A nanobody against the MJ1316 domain

The target was a protein from Euryarchaeota containing the MJ1316 RNA cyclic group end recognition domain. Its binding site combined strands, loops and short stretches of helix. No binder described here was made or assayed, and all structures and binding effects are computed predictions.

Target sequence: MNQSKNILSKIFYGGEERSNYAIGYLHWVEKKPTLRYIRCSDISNFDSSGIHFETTTIPFHRIKLIFDKNGKILFKKDVEGLLISIPKALFI

Starting nanobody, numbered sequentially along the chain: QLQLVESGGGLVQAGGSLRLSCTASGSVFIMGWFRQGPGKEREFVAYIFWFDGYTYYADSVKGRFTISRDNAKNTLYLQMNSLKSEDTAVYYCAAISLRLLPVAVWGKGTRVTVSS

Here is the predicted structure of the unmutated complex.
Amino acid sequence: MNQSKNILSKIFYGGEERSNYAIGYLHWVEKKPTLRYIRCSDISNFDSSGIHFETTTIPFHRIKLIFDKNGKILFKKDVEGLLISIPKALFI
Amino acid sequence: QLQLVESGGGLVQAGGSLRLSCTASGSVFIMGWFRQGPGKEREFVAYIFWFDGYTYYADSVKGRFTISRDNAKNTLYLQMNSLKSEDTAVYYCAAISLRLLPVAVWGKGTRVTVSS
Repeated sequence: MNQSKNILSKIFYGGEERSNYAIGYLHWVEKKPTLRYIRCSDISNFDSSGIHFETTTIPFHRIKLIFDKNGKILFKKDVEGLLISIPKALFI
Repeated sequence: QLQLVESGGGLVQAGGSLRLSCTASGSVFIMGWFRQGPGKEREFVAYIFWFDGYTYYADSVKGRFTISRDNAKNTLYLQMNSLKSEDTAVYYCAAISLRLLPVAVWGKGTRVTVSS
């Protein structure tokens, strides 16, 4: 069972507003596992292989968080110890 | 527009305690504390998931620092106990908000000086 896939199906096809949701996925920065974030409205599509945005595909097993605009967590898996990824443009 | 305002920094002797606060002007998903010591890169201290309260700490502060939040005041806290000279830094509050992704918001920082 892939709980993240079911939740994304509801967001994409269940009448939800995609701009109200975002995902966190696993990424490696200098060999350290790190969470990165994408708004669901920026996702092009998703299918059995994962989510697609721009030229990138992220498999469902790398999706670790799904949350809404109020900060409510809809899905969380294996996030203990992961570094928070903060985009560099925000340090100004 | 989300704004973060830190307070609570100051001068304290080694072994002492301080409590930092950070008030957010809007909805947040994750908040955390980072710090930058003299001549060092900014480093992670602790974060908290706003909704369910899950916390995570850097190894260097685990057992000495406690991150917490008060939903009613929309305020993040960092209780710092057993302070050491190496804890001297400017402490920054940071937040992730869905509305502003991929952009996170940073406070201006509050200075903590631990004298030996």

On the target, the strands supplied Y37, R39, L65 and F67, a loop ran from K69 to I73, and helical turns carried E80, L83 and I84. Each mutant was built from and compared with the best design so far, which we will call the template.

Carrying L98R, the binder was predicted to be weaker than the starting template. This CDR3 leucine had rested against target residues N20 to A22 and F67 to K69. With arginine, no reliable binding arrangement emerged, perhaps because a long, charged side chain suited this partly nonpolar spot poorly.

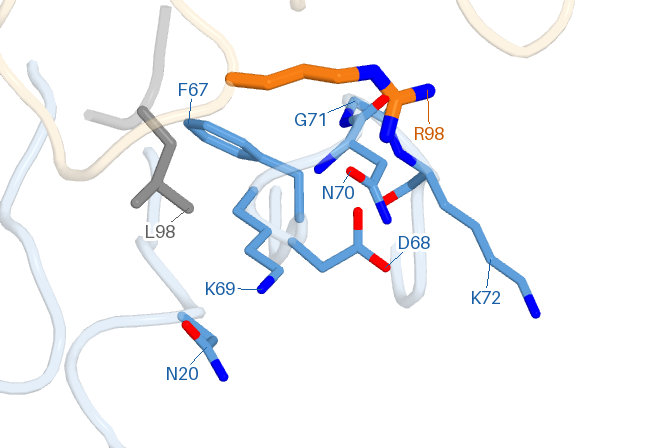
L98R is overlaid on the template's pose near target F67 and K69, with the old side chain gray, the new one orange and target residues blue. Throughout, dashed lines are the polar contacts of just the one model drawn; a bond that most other predictions lack is treated as absent in the text.

With Y54W, the modelled binder held the target less firmly. The CDR2 tyrosine had leaned on target E80, whereas the tryptophan mutant could not be placed with confidence. The larger ring may have been hard to accommodate.

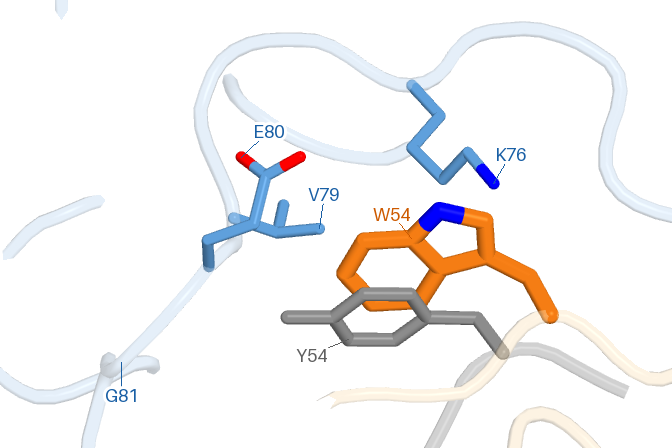
Y54W is shown with target K76, V79, E80 and G81.

Think of F29I as a predicted downgrade to binding. In CDR1, the phenylalanine had touched target L65, F67, G71 and I73, and isoleucine left the complex uncertain. This largely greasy patch seemed to prefer a broad ring to a shorter, branched chain.

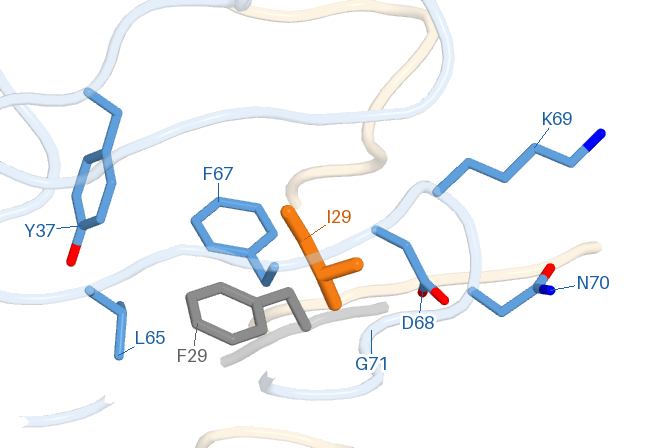
F29I is shown with target Y37, L65, F67 and G71.

Carrying P102N, the binder was predicted to be far stronger, and it became the template. The CDR3 proline had only grazed target P87. Asparagine lay against target Y37 and hydrogen bonded to its backbone, plausibly satisfying a polar group on that strand, as a proline side chain cannot.

Other contacts shifted too. Binder L98 gained a backbone hydrogen bond to target R39 and traded target A22 for N70, while binder W106 reached target A89. Binder Y47 lost its hydrogen bond to the target's L82 backbone, and binder I96 left target Y37.

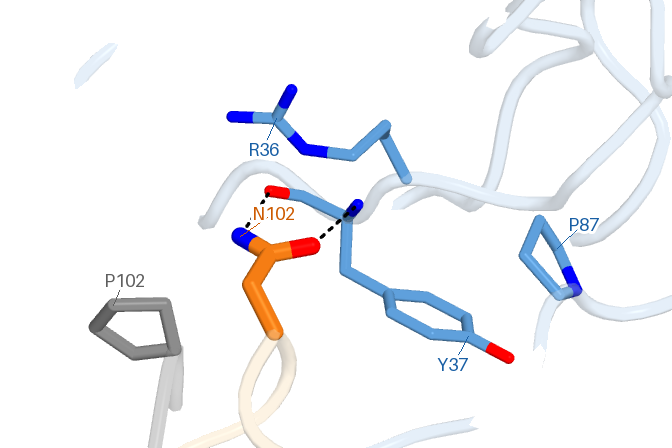
P102N is shown with target R36, Y37 and P87.

With N102Y, the binder was expected to hold the target far less firmly than this new template. Tyrosine merely brushed target L90, giving up both the hydrogen bond and the packing at target Y37, which binder L101 also stopped touching. The ring was probably too bulky to sit where the amide had.

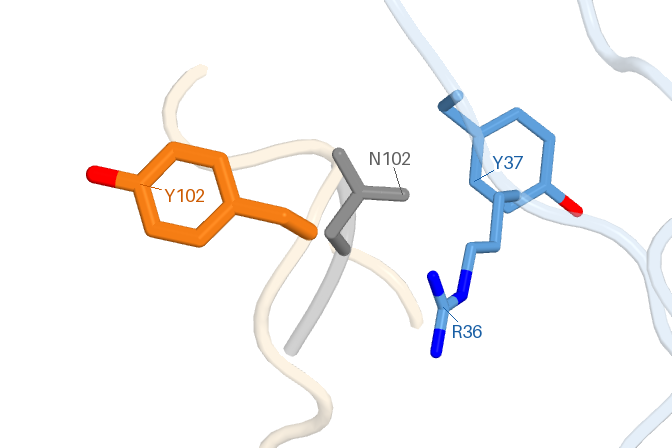
N102Y is shown with target R36 and Y37.

L98D amounted to a large downgrade in predicted binding. In this template, the leucine lay against target N70 and G71, with its backbone bonded to target R39. Aspartate yielded no dependable model, possibly because partly burying a carboxylate cost too much.

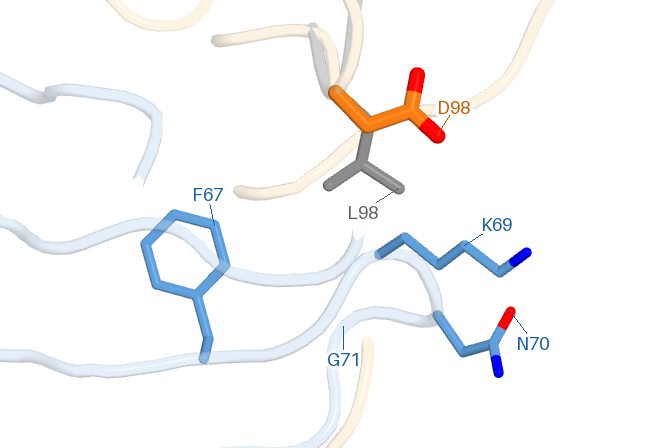
L98D is shown with target F67, K69, N70 and G71.

Carrying Y47L, the nanobody was computed to be a far weaker binder. The tyrosine, at the base of CDR2, had packed against target L83, and the leucine mutant found no convincing placement. Hydrophobic character alone apparently could not replace the ring.

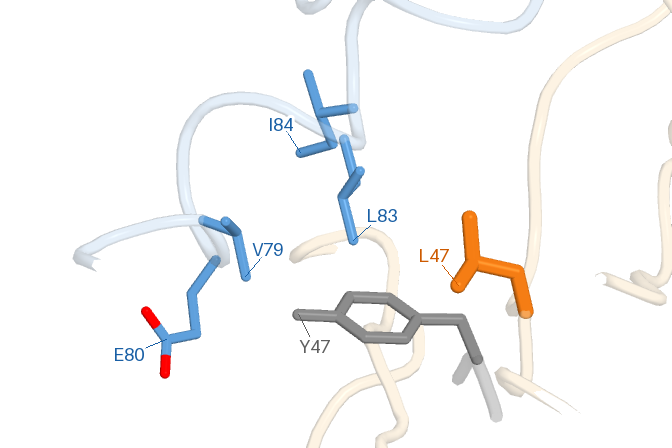
Y47L is shown with target V79, E80, L83 and I84.

With F51A, the modelled binder held the target about as firmly, and the template stayed unchanged. The CDR2 phenylalanine had covered target G71 and K72, which alanine scarcely reached, and binder W106 lost target A89. This ring appeared to contribute little on balance.

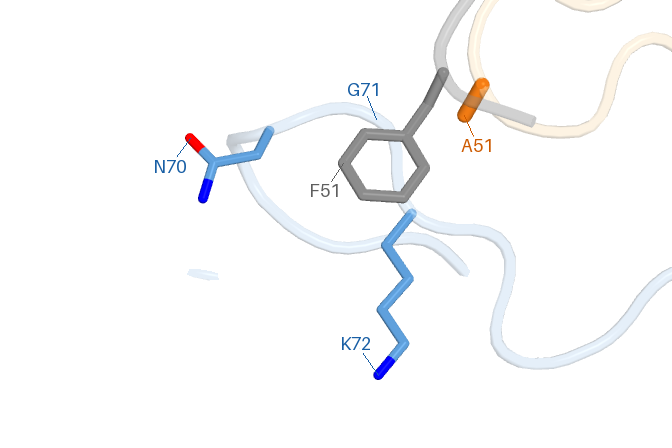
F51A is shown with target N70, G71 and K72.

Think of L98Y as a large predicted downgrade. Tyrosine kept the backbone bond to target R39, added hydrogen bonds to the target backbone at S19 and Y21, and exchanged target N70 and G71 for Y21, A22 and F67 to K69. Meanwhile, binder F29 lost target G71, and binder W106 lost target A89. These contacts did not readily explain so large a drop, a reminder that a busier interface need not be a better one.

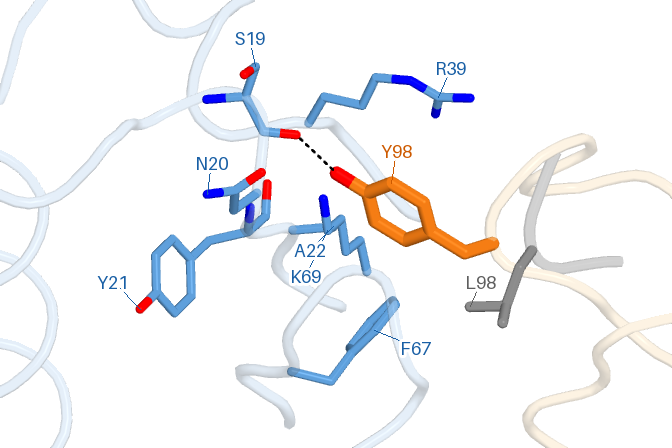
L98Y is shown with target S19, Y21, A22, R39 and F67.

Carrying L101K, the binder was predicted to be far weaker. This CDR3 leucine had nestled among target Y37, R39 and F67, and lysine left the binding mode unresolved. A positive charge was likely unwelcome beside an arginine in an otherwise aromatic patch.

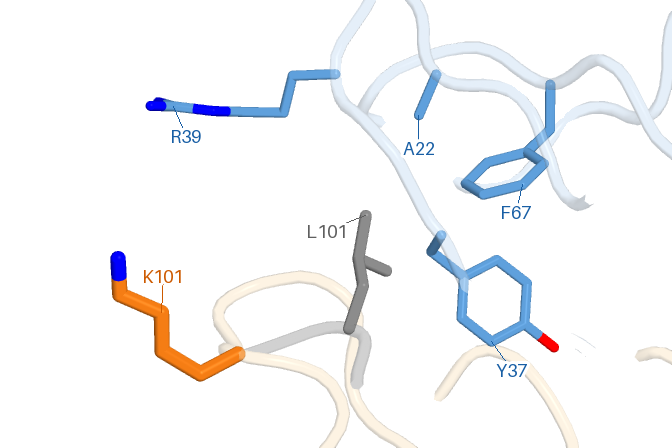
L101K is shown with target A22, Y37, R39 and F67.

With Y56A, the binder's computed grip loosened. Alanine, on the flank of CDR2, still touched target E80 as tyrosine had. Elsewhere, binder N102 gained target R36 while binder F29 lost target L65, so the cost may have come from a small shift across the interface or from the smaller side chain itself.

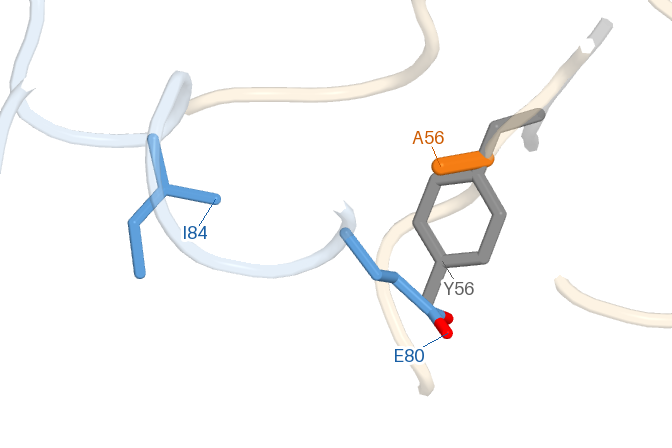
Y56A is shown with target E80 and I84.

N102G was a major downgrade to predicted binding. The asparagine's packing and hydrogen bond at target Y37 gave way to an uncertain complex. Glycine offered no side chain for either job and may also have loosened the loop.

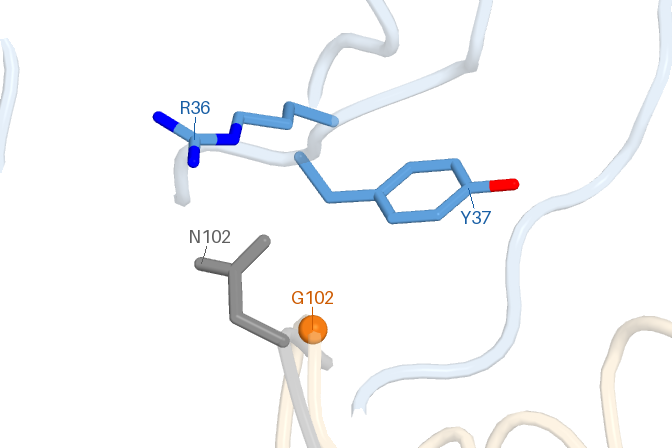
N102G is shown with target R36 and Y37.

Carrying N102Q, the binder was expected to be weaker than the template. Glutamine preserved the hydrogen bond to the target's Y37 backbone but lost the packing there. Binder L98 also lost its bond to target R39, and binder L101 and W106 parted from target Y37 and A89, respectively. The amide seemed suitable, but the extra methylene may have displaced the loop.

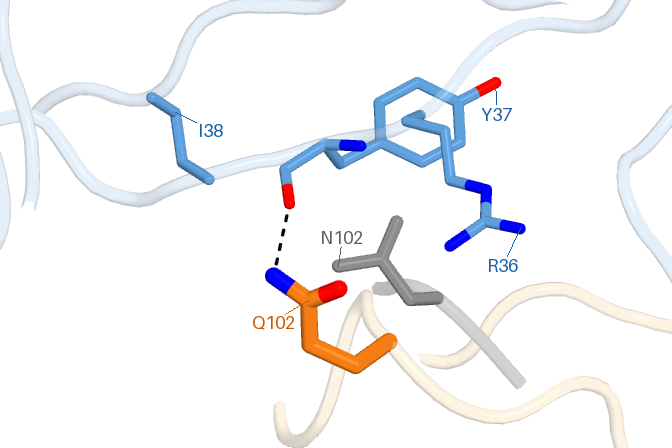
N102Q is shown with target R36, Y37 and I38.

With N102I, the modelled binder held on far less firmly. Isoleucine kept the packing against target Y37 but lost the hydrogen bond, and the losses elsewhere matched those with glutamine. Since glutamine had suffered less, the hydrogen bond looked like the more valuable of the asparagine's roles.

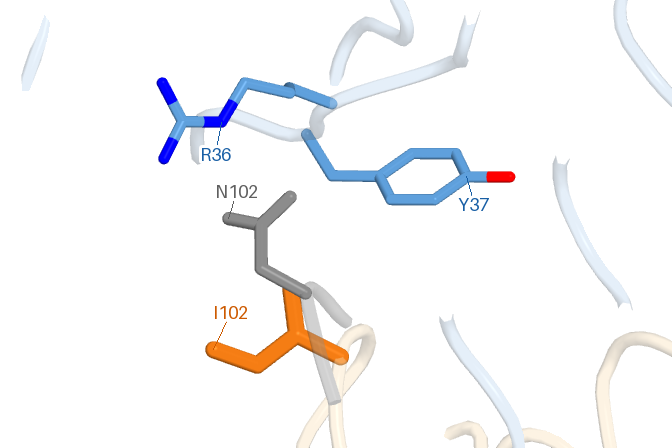
N102I is shown with target R36 and Y37.

Think of Y47M as a steep downgrade in predicted binding. Where tyrosine had met target L83, methionine produced no trustworthy arrangement. A flexible chain had now fared as poorly as leucine, suggesting a need for the flat ring, its hydroxyl or both.

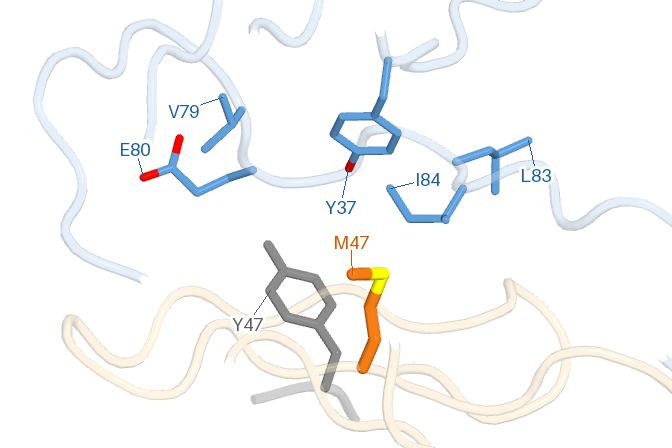
Y47M is shown with target Y37, V79, E80, L83 and I84.

Carrying F51G, the nanobody was computed to bind more weakly. Glycine lost the phenylalanine's contact with target K72 and only skimmed target G71. Because alanine had been tolerated, added backbone flexibility was a likelier cause than the missing ring.

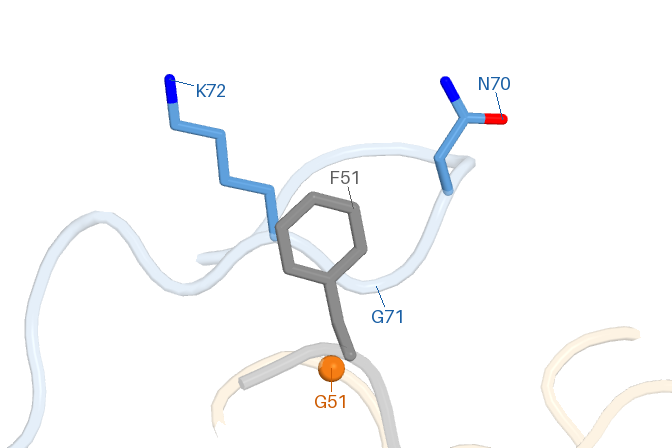
F51G is shown with target N70, G71 and K72.

With L101D, the predicted hold on the target was far weaker. The leucine's seat among target Y37, R39 and F67 gave way to no credible complex. Although aspartate might have paired with the arginine, both charges had now done badly here, pointing to a need for nonpolar packing.

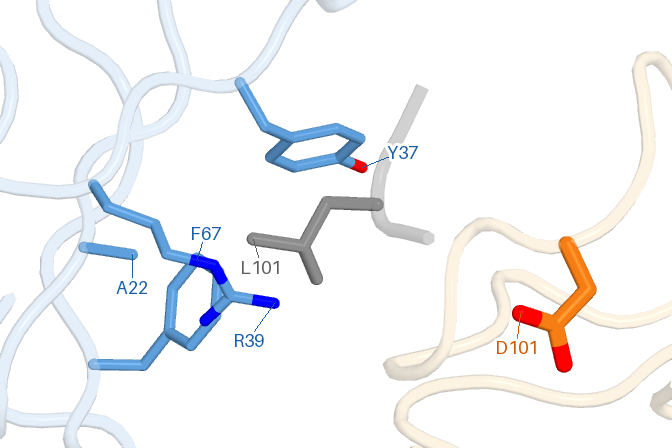
L101D is overlaid on the template's pose near target A22, Y37, R39 and F67.

Think of F51I as a predicted upgrade to binding, and this mutant became the template. Isoleucine touched target G71 and K72 just as phenylalanine had. Next door, binder D52 gained a salt bridge with target K72 and a hydrogen bond to the target's I73 backbone. Binder Y47 gained a hydrogen bond to the target's E80 backbone, although binder W106 lost target A89. The compact, branched side chain may have steadied CDR2 and let its neighbours settle closer.

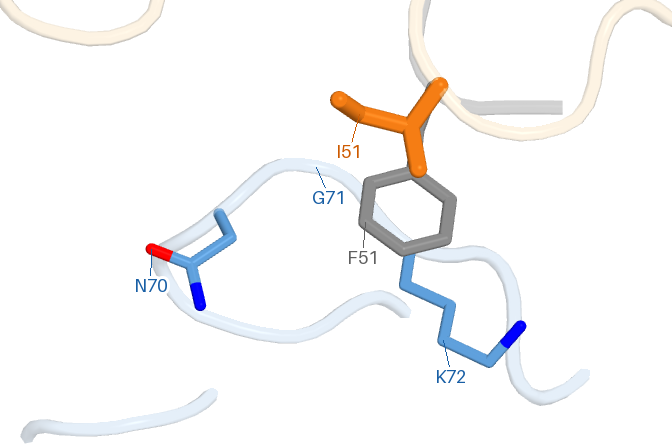
F51I is shown with target N70, G71 and K72.

The best design overall carried F51I+P102N. It was predicted to bind far better than the starting nanobody, with moderate confidence in its modelled interface.

Final sequence: QLQLVESGGGLVQAGGSLRLSCTASGSVFIMGWFRQGPGKEREFVAYIFWIDGYTYYADSVKGRFTISRDNAKNTLYLQMNSLKSEDTAVYYCAAISLRLLNVAVWGKGTRVTVSS

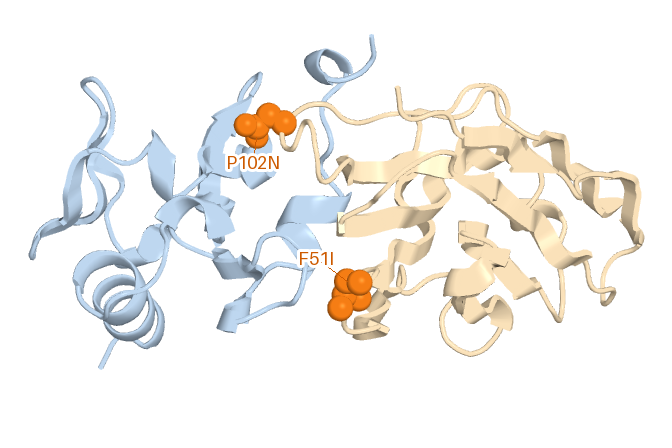
The whole final complex is shown with the target pale blue, the binder pale orange and the side chains of F51I+P102N as orange spheres.

So what did this target want from a binder? Along its strands, the predictions favored a short amide at binder position 102 to bond with the target's Y37 backbone, leucine at binder 101 against target Y37, R39 and F67, and phenylalanine at binder 29 over target L65 and F67. At the target loop around G71, they favored leucine at binder 98 and isoleucine at binder 51, beside the salt bridge from binder D52 to target K72. Toward the target stretch from K76 to L83, they favored keeping the binder's tyrosines at 47, 54 and 56.

On the binder, the predictions argued against either charge at 98 or 101, larger rings at 54 or 98, glycine at 51, and the nonaromatic replacements tried at 29, 47 and 56. At 102, every alternative tried fell short of asparagine, even its close relative glutamine.